# Fitting a minibinder to the chemotaxis protein CheW

Target, bacterial CheW: MVDSRVSEDKAMRVVEDGQLIATFFFGPHMFGLPVEEVIEINKDLEVTPVPLAPPYVAGIINLRGQILTAINLAKRVGLKYELKEEANYHNVICGTRDEPVSLQVERIGDVINVPAHLIEPPPADIDGLDVKYVKNVSKLPDRLLVILNGDLVRASH

Starting minibinder: NRLLSRAVIEVGAERVREMYVEEHGVSPDAPVEFEIIVKPRTVTYVLKDENGDQFIRRFNEEEIEELKREAAAQ

The two are predicted to dock like this:
Amino acid sequence: MVDSRVSEDKAMRVVEDGQLIATFFFGPHMFGLPVEEVIEINKDLEVTPVPLAPPYVAGIINLRGQILTAINLAKRVGLKYELKEEANYHNVICGTRDEPVSLQVERIGDVINVPAHLIEPPPADIDGLDVKYVKNVSKLPDRLLVILNGDLVRASH
Amino acid sequence: NRLLSRAVIEVGAERVREMYVEEHGVSPDAPVEFEIIVKPRTVTYVLKDENGDQFIRRFNEEEIEELKREAAAQ
Repeated sequence: MVDSRVSEDKAMRVVEDGQLIATFFFGPHMFGLPVEEVIEINKDLEVTPVPLAPPYVAGIINLRGQILTAINLAKRVGLKYELKEEANYHNVICGTRDEPVSLQVERIGDVINVPAHLIEPPPADIDGLDVKYVKNVSKLPDRLLVILNGDLVRASH
Repeated sequence: NRLLSRAVIEVGAERVREMYVEEHGVSPDAPVEFEIIVKPRTVTYVLKDENGDQFIRRFNEEEIEELKREAAAQ
């Protein structure tokens, strides 16, 4: 009799090609980053505001003793989306381990595999979004996935 | 010749769990769930804890060979 504990609390899938994307949302708007750019995701981290910071900087967070910049992602990418003043955001910790940054997002999605033939260059314009932050797009069955340029989103400018 | 053995998958999961426990300072008994995505040259582990936080580790080809060696030694 074979021990099957792996299958009880583990879900496994096998894919041949494509790109793994960590996904997240603002309302109906779906975004993602290549999974290799994501370190971890944390729901409940207190953000300390920083006076005189750029509008897209939500503040700083303390992740187990490491201080990270928290970026209000919607503001960073120019997303025209009504934000609740009291919204609790989740933290997508991304970048390199030497220089991690938190992107604050409204809801966390699944890690999905996007087949290579469904990955397209950014269009000239996306309604309600600054396309300079877009690395690629993918037309999924019920919505557009916007794959962000993580370097540009994280950059200090 | 395309799929990793169950033993290799389990060794990888235990490694990721150990890293998570150490980095987060949590109990080794904390319940976690895994989503494991196997591709020809990589394996990605998505650990989800009871708080809904996620810890993500991706193993490249060289790291997978290390997992295979460890699995064979058990």

The site includes the CheW strand from Met12 to Val15, nearby Leu20, the stretch from Val35 to Asp44, Arg64, Arg97 and Val111. The binder faces it with a helix and three strands.

All structures and outcomes here are computed, and none is measured. Each candidate carries substitutions in the binder and is compared with the reference, the best design up to that point.

## The first strand and its surroundings

Binder Glu33 grazes target Asp9, while Phe34 pairs its backbone with target Asp9 and Ala11 and rests on Lys10. What happens with p.Glu33Val and p.Phe34Asp? The predicted loss is large. Neither new residue holds a steady contact, and the binder shifts. Replacing a ring with a small acid may loosen this end of the strand, though the substitutions cannot be separated.

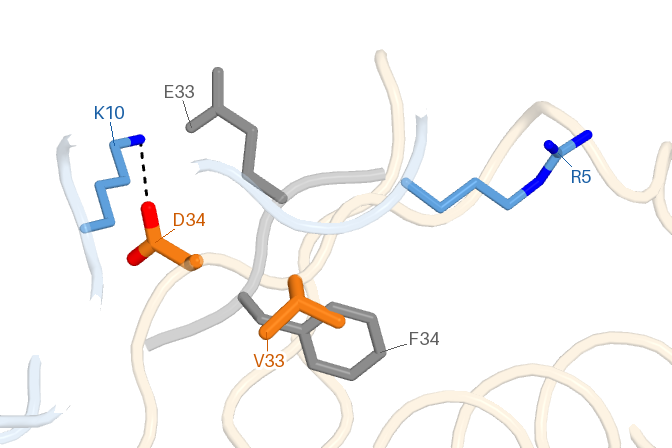
Substitutions p.Phe34Asp and p.Glu33Val near target Arg5 and Lys10, with the old binder overlaid on the new pose, old side chains gray, new ones orange and target residues blue. Only one of the repeated predictions is pictured each time, with dashes for its possible hydrogen bonds; only those that persist from model to model count as bonds in the text.

Do p.Met19Leu and p.Arg41Lys matter, when neither original residue steadily touches CheW? They are predicted to boost binding, and both enter the reference. The new residues make no steady contact either, but the pose moves, bringing binder Ile9 onto target Val14 and binder Phe34 onto target Met12. Any benefit seems indirect.

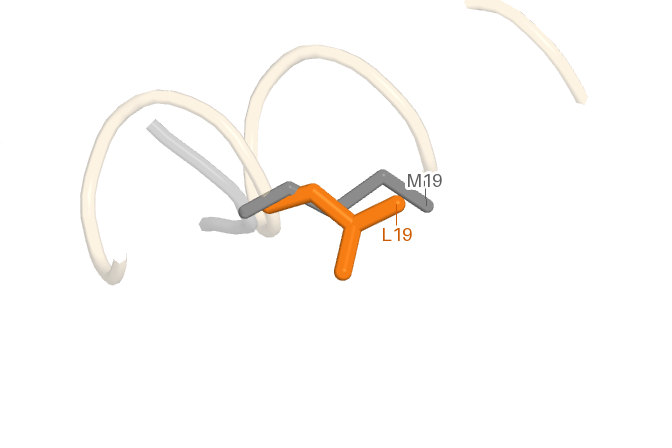
Substitution p.Met19Leu, with no target residue near enough to draw.

On the third strand, binder Gln54 lies against target Ile41 and pairs with its backbone. How does p.Gln54Ser fare? It is predicted to be very damaging, so Gln54 stays. Serine keeps both interactions, although binder Glu23 loses its salt bridge to target Arg64. The local contacts hardly explain the drop, but serine may cover too little hydrophobic surface.

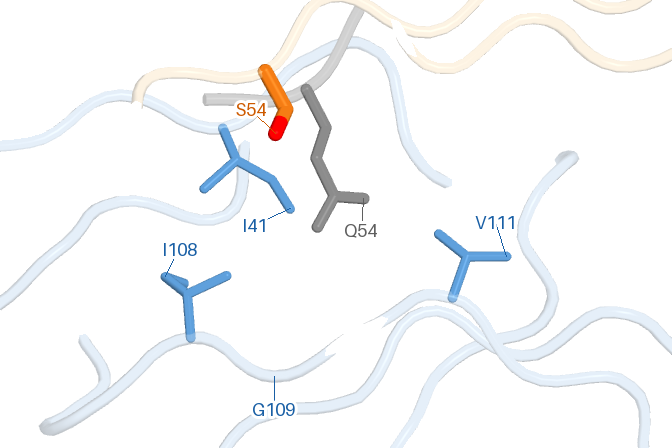
Substitution p.Gln54Ser beside target Ile41, Ile108, Gly109 and Val111.

Binder Glu23 forms salt bridges with target Arg64 and Arg97, and Phe34 now pairs with target Ala11 and Arg13 while covering Met12. What follows from p.Glu23Ala with p.Phe34Tyr? The predicted effect is negative. Alanine makes no steady contact, and tyrosine keeps only its pairing with target Ala11 in a shifted pose. Lost charge or the added hydroxyl could be responsible.

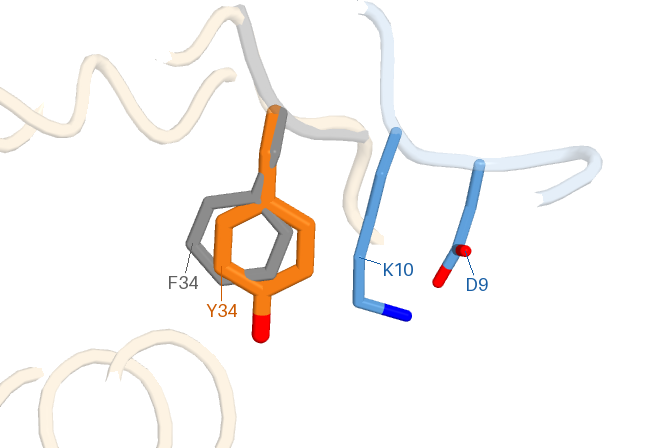
Substitution p.Phe34Tyr near target Asp9 and Lys10, with the old binder overlaid on the new pose.

Binder Leu3 makes a backbone hydrogen bond to target Glu16, and Phe34 still covers target Met12. What about p.Leu3Phe with p.Phe34Lys? Predicted binding falls sharply, and no reliable pose emerges. Lysine is plausibly a poor substitute for a ring against methionine, but position 3 may contribute too.

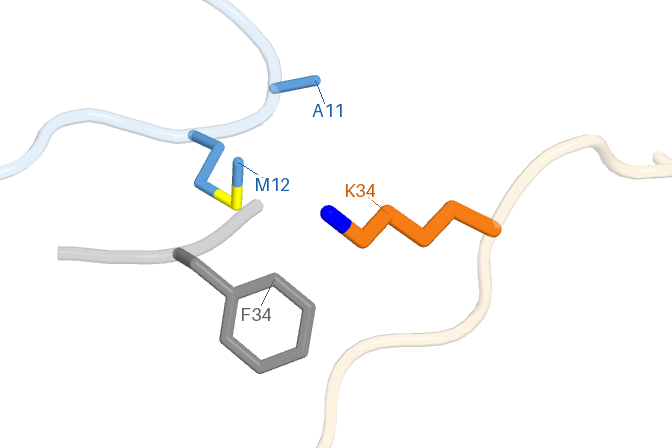
Substitution p.Phe34Lys near target Ala11 and Met12, overlaid on the earlier pose.

Binder Ile36 nestles against target Met12 and Val14 and pairs with Arg13 and Val15, while binder Lys48 forms a salt bridge with target Asp110. How do p.Ile36Leu and p.Lys48Glu play out? The result is a large predicted loss, with the binder's placement left uncertain. Leucine favors strands less than isoleucine does, and glutamate could repel the aspartate; either might matter.

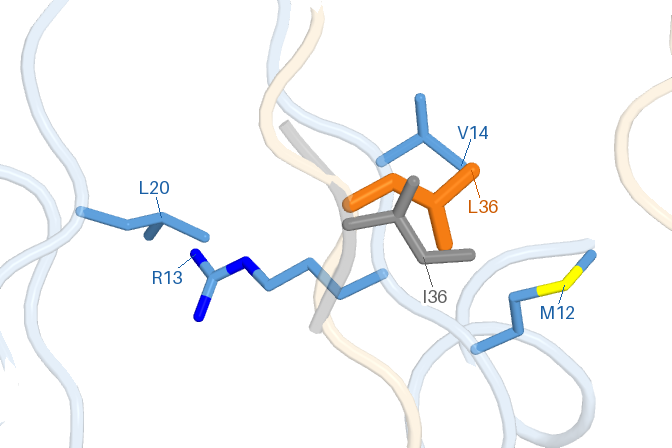
Substitution p.Ile36Leu near target Met12, Arg13, Val14 and Leu20, overlaid on the earlier pose.

What if p.Glu23Val and p.Ile36Val alter both the acid facing the target's arginines and the isoleucine on its Met12 and Val14? The pair is predicted to diminish binding greatly. Binder Val23 touches target Asn42, while binder Val36 pairs with target Ala11 and Arg13 and no longer reaches Val14. The strand pairing slips, perhaps because valine fills less space.

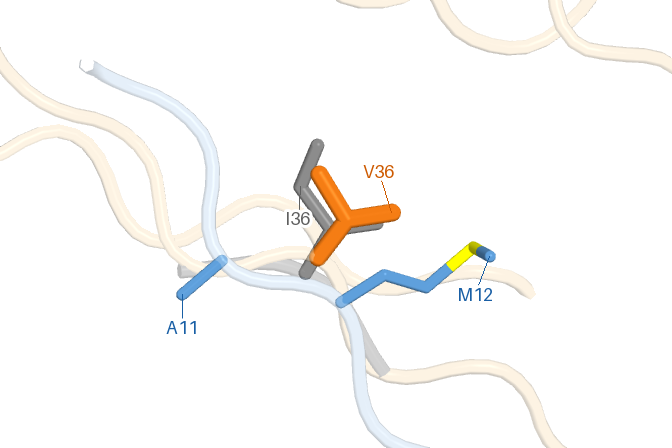
Substitution p.Ile36Val near target Ala11 and Met12, with the old binder overlaid on the new pose.

Binder Leu3 bonds to target Glu16 through its backbone, and binder Glu35 leans on target Arg13. Where do p.Leu3Arg and p.Glu35Gln lead? They give a predicted gain and are carried forward. Binder Arg3 forms a salt bridge with target Glu16, while binder Gln35 rests on target Val111 and hydrogen-bonds to its backbone. Unlike glutamate, an amide can donate to a backbone carbonyl. Either substitution could supply the gain.

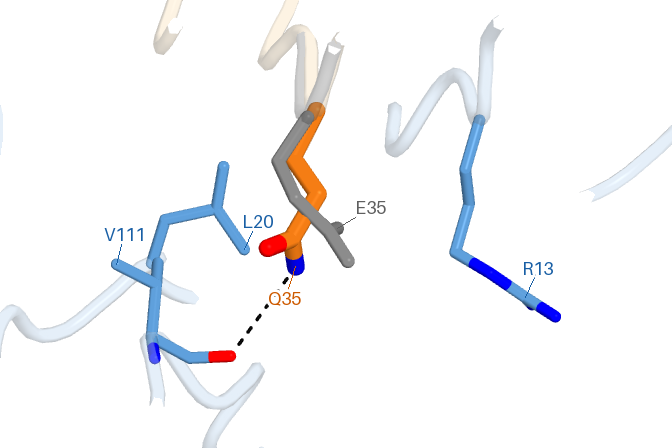
Substitution p.Glu35Gln beside target Arg13, Leu20 and Val111.

## Along the helix

Binder Ala13 only brushes target Met12. What does p.Ala13Glu do? The predicted effect is strongly negative. Glutamate gains a salt bridge to target Lys10, but the binder moves, and its Ile9 and Phe34 leave target Val14 and Met12. The new charge pair apparently cannot repay that lost packing.

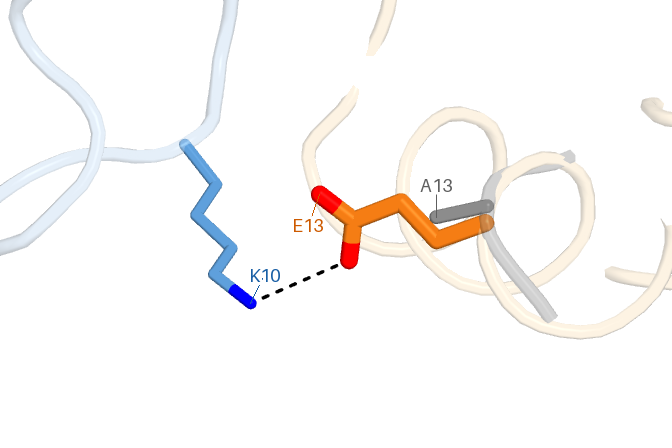
Substitution p.Ala13Glu near target Lys10, with the old binder overlaid on the new pose.

Binder Arg6 lies on target Met12, and the backbone of binder Asn51 bonds to target Lys43. How does a candidate with p.Arg6Trp and p.Asn51Glu compare? It suffers a large predicted loss. Tryptophan still touches target Met12, but glutamate merely skims Lys43, and binder Ile9 leaves target Val14. The bulky ring may displace the helix, or the altered loop may be the cause.

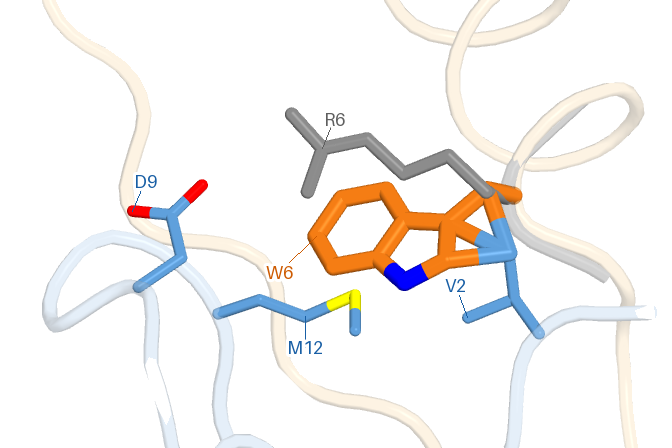
Substitution p.Arg6Trp near target Val2, Asp9 and Met12, with the old binder overlaid on the new pose.

Binder Glu23 sits near target Glu40 as well as the two arginines, and binder Gln35 holds target Val111. What comes of p.Glu23Met with p.Gln35Glu? They are predicted to be tolerated, with essentially no change, and the reference stands. In a shifted pose, methionine settles against target Asn42, Leu45 and Leu63, while glutamate forms a salt bridge with target Arg13. New contacts may offset lost ones, so an acid at 23 seems not to be essential.

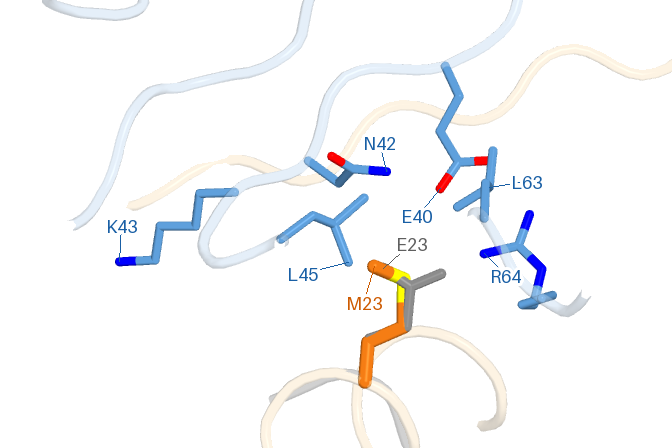
Substitution p.Glu23Met among target Glu40, Asn42, Lys43, Leu45, Leu63 and Arg64, with the old binder overlaid on the new pose.

## Across the three strands

Binder Ile37 touches target Val15, Gln19 and Leu20. What is the effect of removing one carbon with p.Ile37Val? Predicted binding drops steeply. Valine reaches only target Leu20, suggesting that isoleucine's extra length is needed to fill this space.

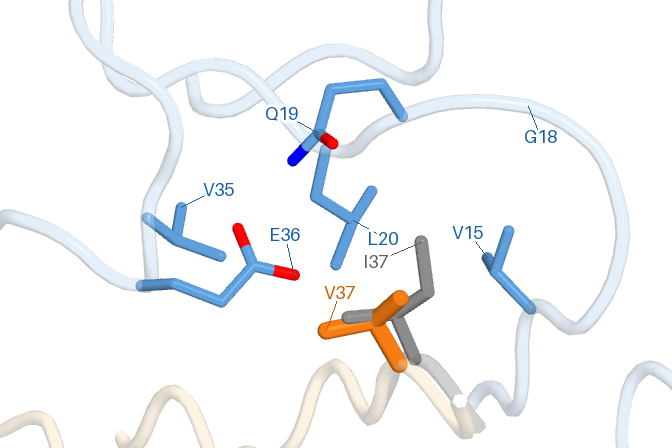
Substitution p.Ile37Val near target Val15, Gly18, Gln19, Leu20, Val35 and Glu36.

Binder Ile36 covers target Met12 and Val14, while binder Asp53 touches target Asn42 and bonds to the backbone of Lys43. What do p.Ile36Gln and p.Asp53Phe bring? They are predicted to be highly damaging. The pose shifts, glutamine finds no steady partner, and phenylalanine just grazes target Ile41. Each swap plausibly mismatches its surroundings, one putting polarity on a hydrophobic patch and the other removing a hydrogen-bonding group.

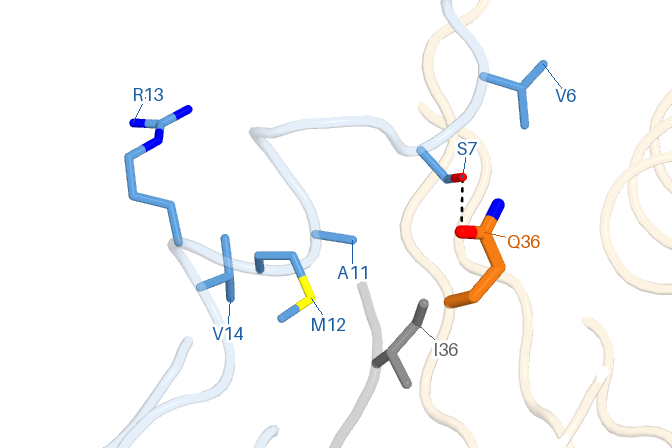
Substitution p.Ile36Gln near target Val6, Ser7, Ala11, Met12, Arg13 and Val14.

Binder Ile56 rests on target Val38 and pairs with Ile39; binder Arg57 bonds to the Ile39 backbone and sits near the like charge of target Arg97. How do p.Ile56Pro and p.Arg57Glu turn out? The predicted loss is again large. Proline touches target Val35 and Val38, but the bonds to Ile39 vanish, and glutamate scarcely meets Arg97. Proline lacks a backbone amide hydrogen, which probably disrupts the pairing.

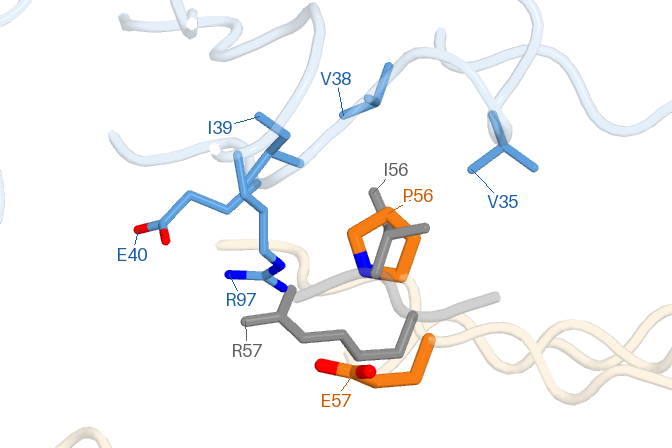
Substitutions p.Ile56Pro and p.Arg57Glu near target Val35, Val38, Ile39, Glu40 and Arg97.

Binder Thr44 lies against target Val35 and Glu36, and binder Ile36 against target Met12 and Val14. What about p.Ile36Glu with p.Thr44His? This candidate is predicted to diminish binding. Glutamate has no steady contact in the shifted pose, whereas histidine bonds to the backbone of target Val35 and Val38. Those bonds may partly cushion the loss of isoleucine.

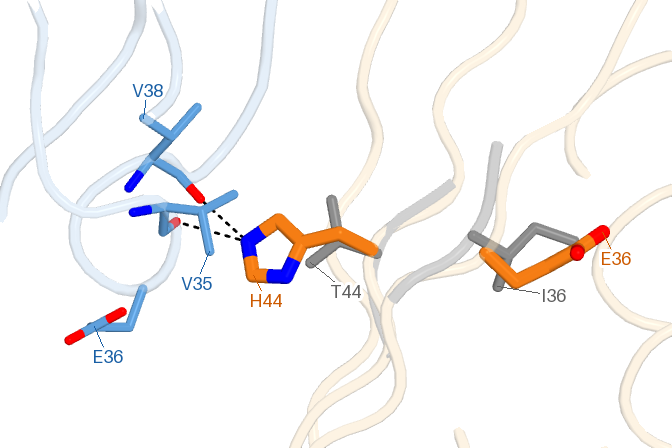
Substitutions p.Ile36Glu and p.Thr44His, with target Val35, Glu36 and Val38 drawn and the old binder overlaid on the new pose.

Binder Gln54 still rests on target Ile41 and pairs with its backbone. What does p.Gln54Tyr change? It is predicted to be advantageous and joins the reference. Tyrosine keeps those interactions, extends onto target Val111 and hydrogen-bonds to its backbone. Binder Val46 and Ile56 also gain contact with target Val111 and Val35, respectively. Together with the serine result, this suggests the position rewards reach and hydrophobic coverage.

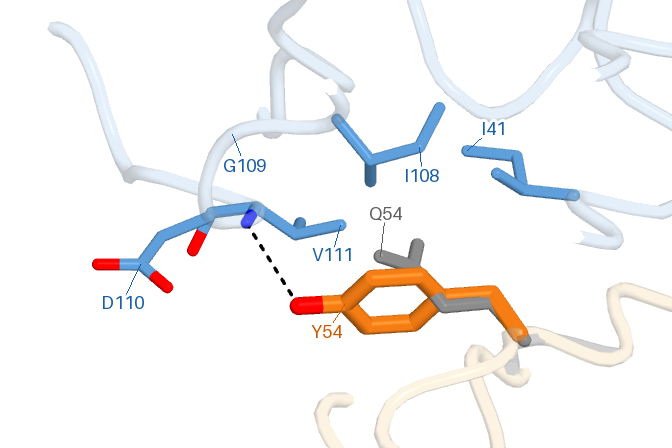
Substitution p.Gln54Tyr beside target Ile41, Ile108, Gly109, Asp110 and Val111.

## What CheW asks of a binder

The best design combines p.Leu3Arg, p.Met19Leu, p.Glu35Gln, p.Arg41Lys and p.Gln54Tyr. It shows a large predicted gain over the start, with a confidently modelled interface.

Its sequence: NRRLSRAVIEVGAERVRELYVEEHGVSPDAPVEFQIIVKPKTVTYVLKDENGDYFIRRFNEEEIEELKREAAAQ

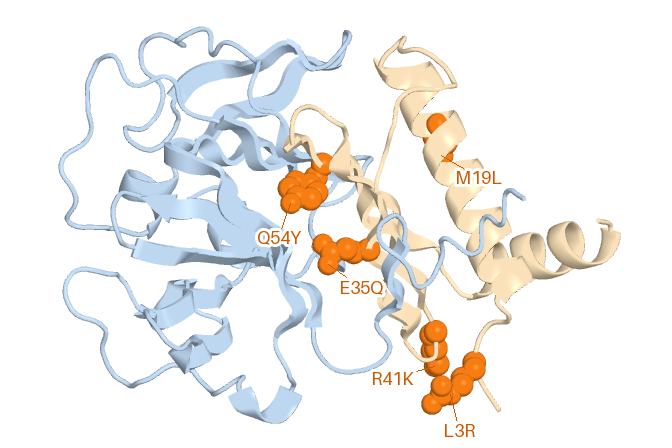
The final complex, with the target pale blue, the binder pale orange and side chains that differ from the start shown as orange spheres.

The predictions favor backbone pairing along two target edges, Ala11 to Val15 and Ile39 to Ile41, supported by closely fitted side chains. Single substitutions give the clearest guidance for the binder: isoleucine at 37 against target Val15 and Leu20, tyrosine at 54 across target Ile41 and Val111, and alanine over glutamate at 13.

Paired substitutions suggest, less firmly, keeping binder Phe34 and Ile36 on the target's Met12 and Val14 patch, with arginine at 3 facing target Glu16 and glutamine at 35 facing target Val111. Binder position 23 appears to accept either an acid toward the target's arginines or methionine toward its leucines.

The predictions disfavor shortening the well-packed side chains, putting polar groups on the hydrophobic patch, placing proline in a paired strand, and gaining a salt bridge at the expense of packing.